# Stepwise substitution of a nanobody against a Corynebacterium Nudix hydrolase domain

The target is a Nudix hydrolase domain-containing protein from Corynebacterium.

Target sequence: MSENPTSPSSTADISEIVAIVLRDTHGRVLVIRATSTPEFVLPFGSIDTTIDPARAAQLIAHEAVRAVIDMSKLRRLATYVSSAANGAPETIHAHVYVYEEEISVAHPDKEIAELAWVDPAAPDVEIAPLLKERVFPAL

Starting nanobody, numbered sequentially along the chain: QVQLVESGGGLVQAGGSLRLSCAASGSLWSIIKMGWYRQAPGKQRELVAAIIGRRLLKYADSVKGRFTLSRDNAKNTVYLQMNSLKPEDTAVYYCNVGTFSEYWGQGTQVTVSS

This is the structural model for those sequences.
């Protein structure tokens, strides 16, 4: 009974990610989804502790949608704890950045099934818990 | 798209060791999980070991202390070192890479004879 000290953190899987908010000239936010998954998410990727999270956000924007990010216009919004998209069981720790310049060009990576530009006050697609419960209310 | 190359399965006597590897290539911008699942005949597929994010290691209780998951970041490859193998470790082992999408290897048979 007292012999199981090794699993206090095993009650939930945790994914640590960096995500980026990209906006068009109408203040709509770029969101993406994979094939066969209904909920849209921000462009995101895993964080490398040897790489500055802001630089990770820059790389993610380029790799996901070929957006070229001026680092001087990138702002840290917050770090959030949220449920994962599409009913996945893990908890995510998301370091979220906002790009403070509008973009008009997005060329999705082959992994992306669909892009959408959504009004954060009135999203017209299904959005992941991170966006619905944390990011969009904070914008 | 992500491509997976698995290797390392086979037949081994109880008490022996095997090392599985899984290399990921392709569109790697969104990798958040790499690891191994297994499925024994008549049983559900179960997690064996995974690296979540950059650092969080998770192991099934049945393999703790015997199996070690490691990663070579330069090669986007994970290794499962399986020591002190038991007949109940016999299963098809599947590489799993979680990205924006989820990817599975073809599976490699591990058979532990008593």
């Amino acid at each position: 009974m007292s012999e199981n000290p090794t699993s206090p953190s095993s009650t939930a899987d945790i994914s640590e990610i960096v995500a980026i908010v990209l906006r068009d000239t109408h203040g709509r936010v770029l969101v993406i989804r994979a094939t066969s998954t209904p909920e849209f998410v921000l462009p995101f990727g895993s964080i490398d502790t040897t790489i500055d999270p802001a630089r990770a956000a820059q790389l993610i924007a380029h790799e996901a949608v070929r957006a070229v990010i001026d680092m001087s216009k990138l702002r840290r919004l917050a770090t959030y704890v949220s449920s994962a998209a599409n009913g996945a069981p893990e908890t995510i720790h998301a370091h979220v950045y906002v790009y403070e310049e509008e973009i008009s060009v997005a060329h999705p990576d082959k992994e992306i099934a669909e892009l959408a530009w959504v009004d954060p006050a009135a999203p017209d697609v299904e959005i992941a818990p991170l966006l619905k419960e944390r990011v969009f209310p904070a914008l | 798209q992500v491509q997976l190359v698995e290797s390392g399965g086979g037949l081994v006597q109880a008490g022996g060791s095997l090392r599985l590897s899984c290399a990921a290539s392709g569109s790697l911008w969104s990798i958040i999980k790499m690891g191994w699942y297994r499925q024994a005949p008549g049983k559900q597929r179960e997690l064996v070991a995974a690296i979540i994010g950059r650092r969080l290691l998770k192991y099934a209780d049945s393999v703790k202390g015997r199996f070690t998951l490691s990663r070579d970041n330069a090669k986007n490859t994970v290794y499962l070192q399986m020591n002190s193998l038991k007949p109940e470790d016999t299963a098809v082992y599947y590489c799993n890479v979680g990205t924006f999408s989820e990817y599975w290897g073809q599976g490699t048979q591990v058979t532990v004879s008593s």

All structures and binding outcomes here are computational predictions, and none has been measured.

Step 1. The starting nanobody is the first template, and the substitution I31->W in its CDR1 is predicted to weaken binding. I31 hydrogen-bonds through its backbone to S46, on a strand of the target. Tryptophan could offer the same backbone bond, yet the variant cannot be placed reliably on the target. Its bulky ring may disturb the loop, although the contacts do not establish a cause. The template keeps I31.

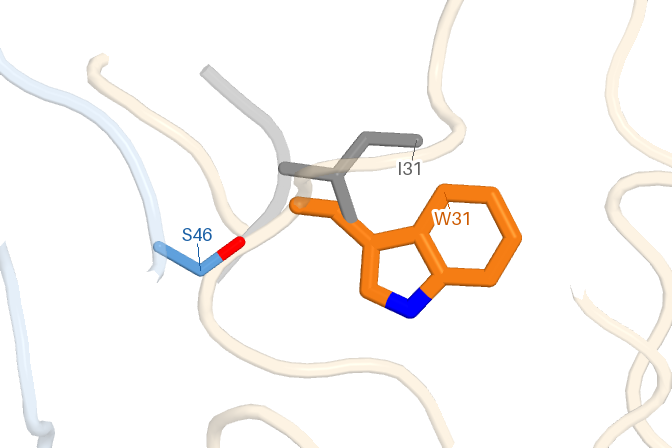
I31->W near target S46, with the variant laid onto the template's pose, the old side chain in gray, the new one in orange and target residues in blue. Dashes in these pictures mark polar contacts in a single prediction; the description keeps to bonds found in a majority of the models.

Step 2. The combination of S30->R in CDR1, L56->N in CDR2 and Y103->L in CDR3 ranks worse. In the template, S30 hydrogen-bonds to target E111, L56 rests against target I14, and Y103 only grazes E111. Arginine might suit an acidic neighbor but is much longer than serine, and asparagine is a poorer partner than leucine for a hydrocarbon side chain. The variant's position on the target is uncertain, no single substitution can be blamed, and all three are dropped.

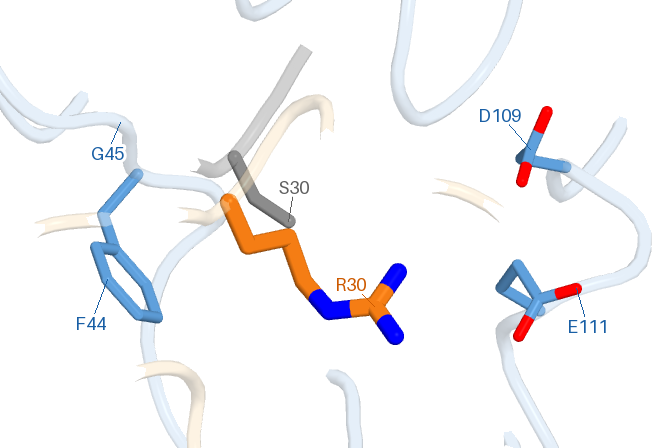
S30->R with target F44, G45, D109 and E111.

Step 3. Together, S27->P, S30->D, R55->N and F100->R are predicted to weaken binding. Nanobody S27 and S30 hydrogen-bond to the target's acidic D109 and E111, respectively, while R55 just brushes target T49. F100, in CDR3, lies against a largely nonpolar patch that includes target I32, A34, V41, F44 and I112. No dependable complex emerges, so the reasons are inferred: proline cannot donate a hydrogen bond, aspartate may repel E111, and arginine brings charge to the nonpolar patch. The template is unchanged.

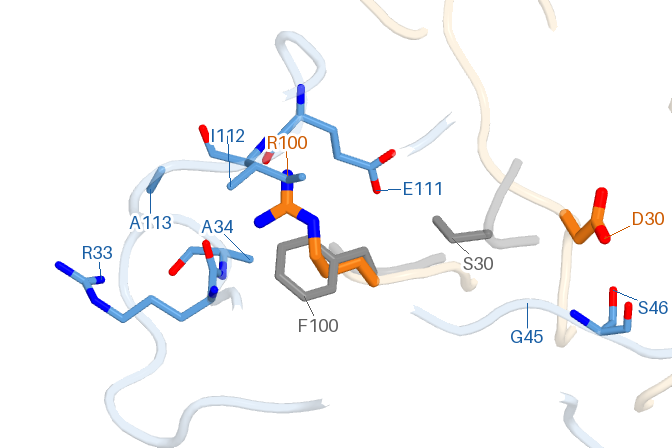
F100->R and S30->D laid onto the template's pose, with target residues including R33, A34, S46, E111 and I112.

Step 4. A variant carrying R54->A and K58->R in CDR2, with S101->F and Y103->R in CDR3, ranks worse. Nanobody R54 lies along target I47 and D48, and K58 forms a salt bridge with target D13. S101 and Y103 sit at the fringe, near target E111. Alanine gives up the reach and charge of R54, whereas arginine at 58 preserves the charge of lysine. With no trustworthy model of the bound variant, their effects cannot be separated, and the set is discarded.

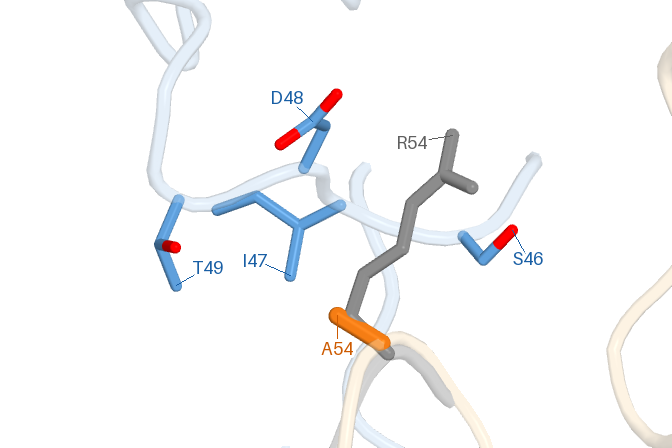
R54->A laid onto the template's pose, with target S46, I47, D48 and T49.

Step 5. L56->I, made alone, is predicted to weaken binding. The nanobody's leucine touches target I14, and isoleucine is equally large and similarly hydrophobic, but the variant settles into no clear binding arrangement. Isoleucine branches closer to the backbone, which may alter the fit or the shape of CDR2. Even a conservative exchange can therefore carry a cost, and L56 stays.

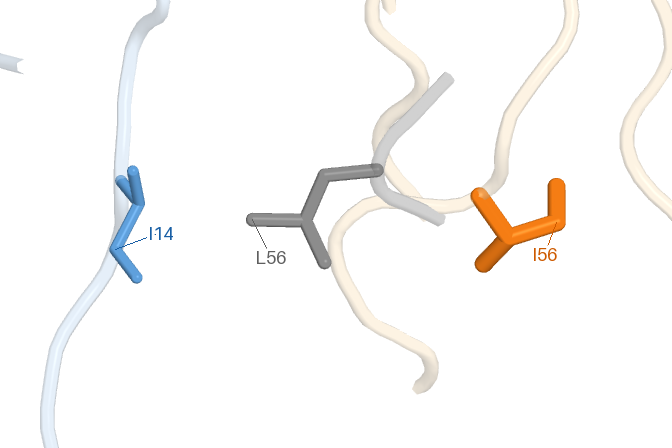
L56->I laid onto the template's pose, beside target I14.

Step 6. The substitutions W29->F, R54->G, L56->R and F100->Y give a design that ranks worse. W29, in CDR1, spans target residues including I32, E63 and A64, and hydrogen-bonds to D109 and E111. Phenylalanine lacks its ring NH donor. Glycine removes the side chain that meets target I47 and D48, arginine replaces the nonpolar partner of target I14, and tyrosine adds a hydroxyl to the ring lying against target V41 and F44. The variant's placement is too uncertain to show which changes matter, and none is kept.

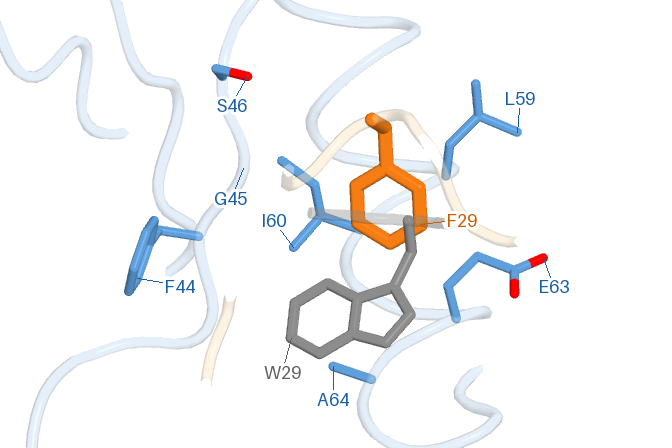
W29->F with target F44, G45, S46, L59, I60, E63 and A64.

Step 7. Predicted binding weakens with I52->T, R54->Y, L56->H and Y103->L. The first three alter the face of CDR2, where I52 meets target D13 and S15, R54 meets I47 and D48, and L56 meets I14. They make two hydrophobic side chains more polar and remove a positive charge beside an aspartate. Y103 has only marginal contact with target E111. The complex is again poorly defined, so the loss belongs to the group as a whole, and the starting sequence remains the template.

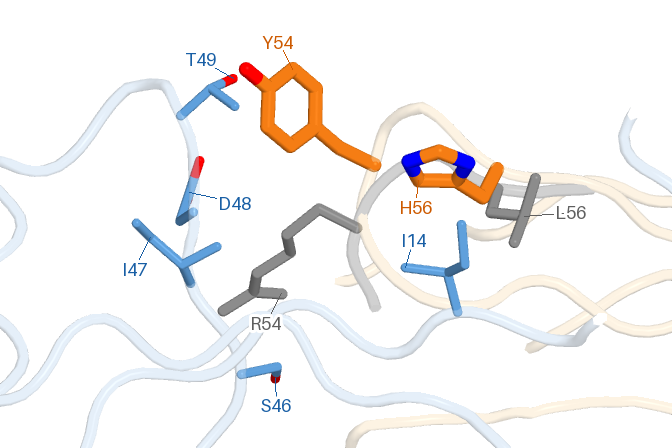
R54->Y and L56->H laid onto the template's pose, with target I14, S46, I47, D48 and T49.

Step 8. L28->T, G53->D, R54->K and G98->R together are predicted to strengthen binding. In CDR2, G53 only skims target E16 and S46, whereas D53 lies against S15 and S46 and hydrogen-bonds to S15 and the backbone of E16. A short carboxylate suits the hydroxyl and backbone donors of these strands. K54 forms a salt bridge with target D48, where arginine simply rested against I47 and D48. In CDR3, R98 reaches target E90 to make a salt bridge that glycine cannot offer.

Neither leucine nor threonine at 28 touches the target consistently, and nanobody F100 loses contact with target R33. The new polar pairings plausibly explain the gain, although none is tested alone. All four substitutions enter the template.

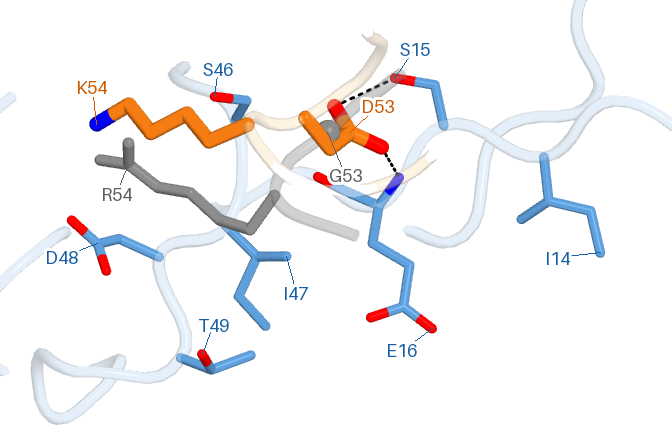
G53->D and R54->K with target residues including S15, E16, S46 and D48.

Step 9. On the new template, I31->Y ranks far worse. Nanobody I31 still contributes a backbone hydrogen bond to target S46, while the tyrosine variant has no well-defined place on the target. As with tryptophan in step 1, a large aromatic group may be hard for CDR1 to accommodate, but the contacts do not account for the size of the loss. I31 is retained.

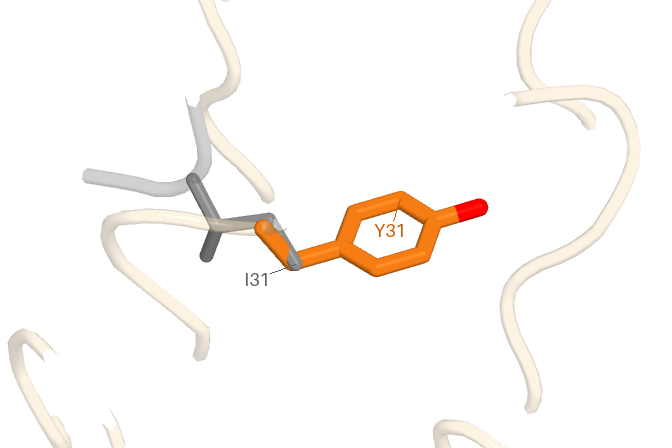
I31->Y, with no target residue close enough to be drawn.

Step 10. Y103->L, made alone, is predicted to strengthen binding greatly. In this template, Y103 touches and hydrogen-bonds to target E111, whereas leucine makes no lasting contact with the target. The nanobody shifts: its S30 gains a hydrogen bond to E111, and its I32 gains contact with target I17 and G45. In exchange, the backbone bond from I31 to target S46 is lost, as are the contacts of D53 with target S15.

The benefit seems indirect, perhaps because removing the ring lets CDR1 seat more favorably. The same substitution appears in the worse-ranked combinations of steps 2 and 7, so its companions or the earlier template may have masked its value. L103 joins the template.

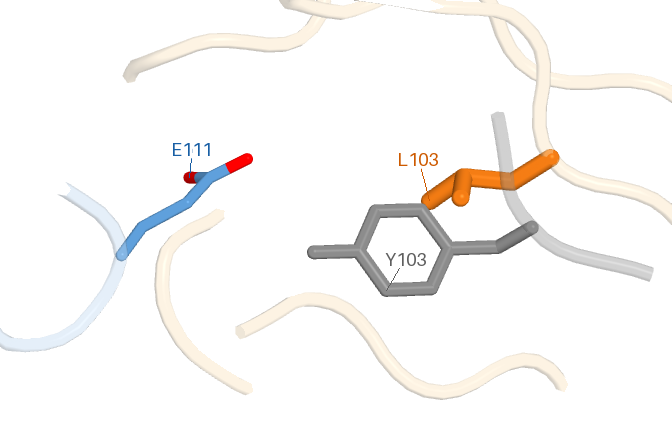
Y103->L with target E111.

Step 11. The set W29->R, T99->G and F100->Y ranks better. W29 lies against target E63, A64, D109 and I112 and hydrogen-bonds to D109. R29 instead runs along L59, I60 and E63 of a target helix, forming a salt bridge and a backbone hydrogen bond with E63. Its main chain also pairs with that of target S46. Arginine suits this site because its hydrocarbon stem can cover nonpolar residues while its tip meets a carboxylate.

Y100 keeps the contacts of F100 with target I32, V41, F44 and E111, exchanges R33 and A34 for P43, and adds a hydrogen bond to the backbone of F44. Position 99 stays marginal, only brushing target F44 as glycine. As the nanobody shifts, its I52 meets target D13 and its D53 regains S15, while its I32 leaves target I17 and F44 and its S27 leaves E111. The gain cannot be assigned to one substitution, and all three are carried forward.

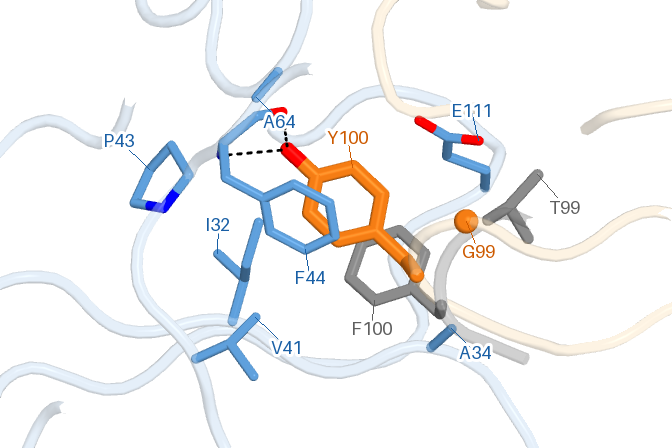
F100->Y and T99->G with target residues including I32, V41, P43, F44 and E111.

Step 12. S27->T, I52->T, L56->R and K58->F are predicted to weaken binding sharply. T27 loses the serine's hydrogen bond to target D109. In the template, I52, L56 and K58 all gather around target D13. T52 now only grazes target I14 and S15, and F58 touches A12 and D13 but cannot replace the lysine's salt bridge. R56 does contact target I14 and form a salt bridge with E16.

The nanobody moves, and although its I32 recovers target I17 and F44, D53 loses its hydrogen bonds to target S15 and the E16 backbone. The new contacts apparently fail to make up for the disrupted CDR2 network, and the template stands.

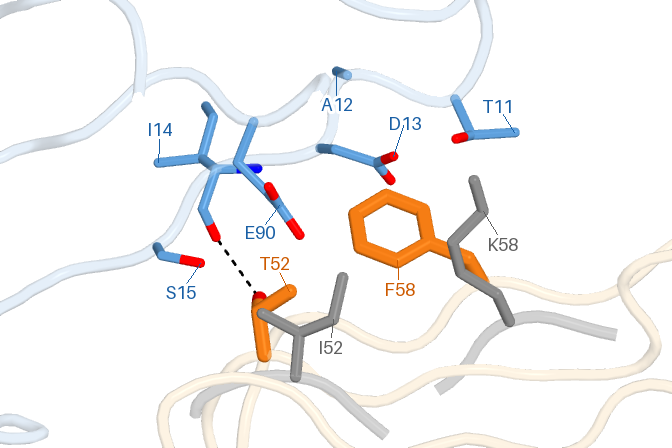
K58->F and I52->T with target residues including A12, D13, I14 and S15.

Step 13. I31->Y, applied to the current template, ranks worse. Isoleucine now only brushes target S46, and tyrosine adds no more than a glancing contact with E111. Elsewhere, nanobody V2 reaches target E111, nanobody I32 reaches F44, and R29 gains a salt bridge to D48, but K58 loses its contact and salt bridge with target D13. The ring thus offers little directly and may unsettle the wider interface. The template keeps I31.

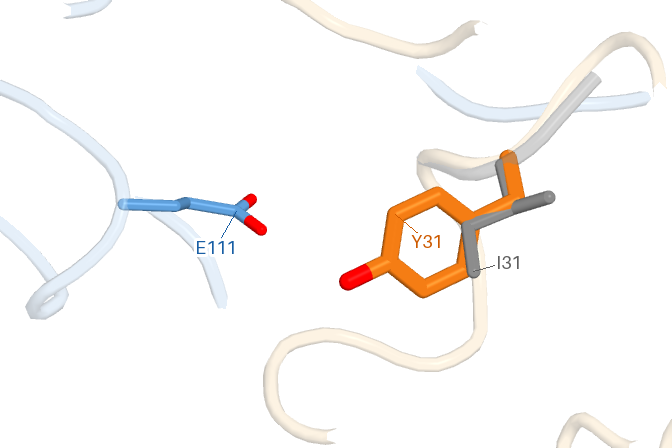
I31->Y with target E111.

Step 14. Predicted binding falls steeply with S27->Y, S30->N, I52->L and G99->E. S27 supplies the hydrogen bond to target D109, and I52 rests against D13. S30 lies lightly beside target F44, G45, S46 and E111, and G99 is close to F44. Larger side chains at 27, 30 and 99 may crowd these sites, and glutamate adds negative charge facing an already acidic surface. These explanations are tentative because the variant cannot be positioned with confidence. None of the four is adopted.

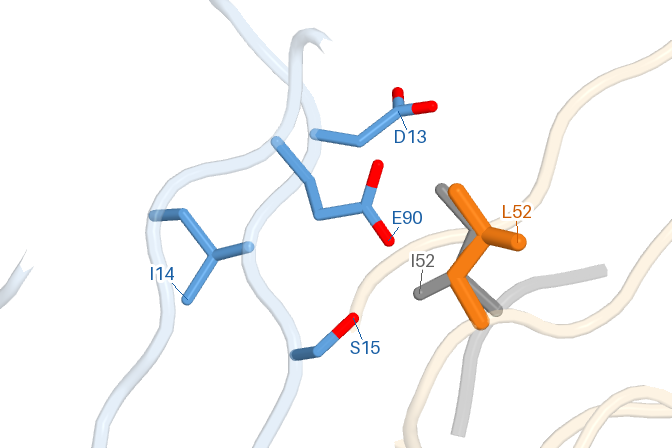
I52->L with target D13, I14, S15 and E90.

Step 15. The combination R29->S, D53->N, K54->Y and R98->Y ranks far worse. Serine is too short to reproduce the reach of R29 along target L59, I60 and E63. Asparagine removes the charge from D53, which hydrogen-bonds to target S15, S46 and the E16 backbone. Tyrosine cannot preserve the salt bridge from R98 to target E90, although R98's contact with A88 needs no charge. K54 by now only skirts target D48. No reliable complex is obtained, which is consistent with a need for these charged residues without singling out any one. The set is rejected.

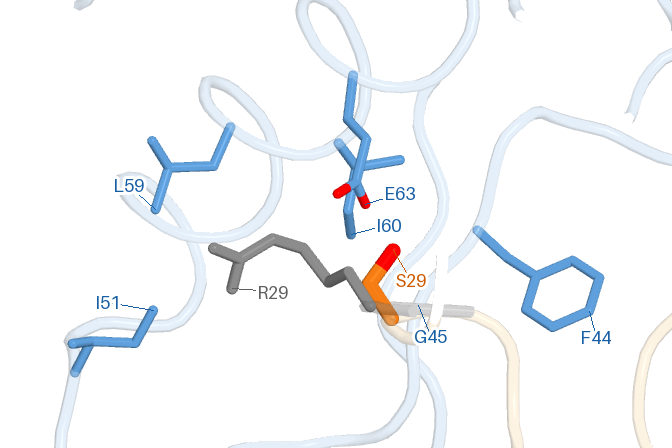
R29->S laid onto the template's pose, with target residues including F44, L59, I60 and E63.

The best design overall is the template from step 11, which carries L28->T, W29->R, G53->D, R54->K, G98->R, T99->G, F100->Y and Y103->L. It ranks far better than the starting nanobody, and its interface is predicted with confidence.

Final nanobody: QVQLVESGGGLVQAGGSLRLSCAASGSTRSIIKMGWYRQAPGKQRELVAAIIDKRLLKYADSVKGRFTLSRDNAKNTVYLQMNSLKPEDTAVYYCNVRGYSELWGQGTQVTVSS

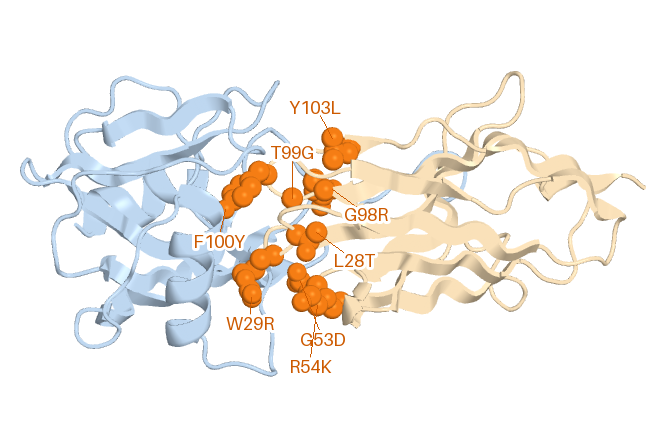
The final complex, with the target in pale blue, the nanobody in pale orange and the side chains that differ from the start as orange spheres.

For this target, the predictions favor a binder that pairs positive charges with acidic residues and covers the nonpolar patches between them. In CDR1, this means a small hydrogen-bond donor at 27 for target D109 and arginine at 29 for L59, I60 and E63, with the binder's I32 against target S46. In CDR2, aspartate at 53 engages target S15, S46 and the E16 backbone, while hydrophobic I52 and L56 and positively charged K58 surround target D13. In CDR3, arginine at 98 serves target A88 and E90, and tyrosine at 100 covers target I32, V41, P43 and F44 while bonding to the F44 backbone. Most of these preferences rest on modelled contacts and grouped substitutions.

The evidence from single substitutions favors leucine over tyrosine at 103, even without a target contact, and leucine over isoleucine at 56 in the starting design. It also argues against tryptophan or tyrosine at 31. More tentatively, the predictions disfavor enlarging positions 27, 30 and 99, or removing the charges at 29, 53, 58 and 98.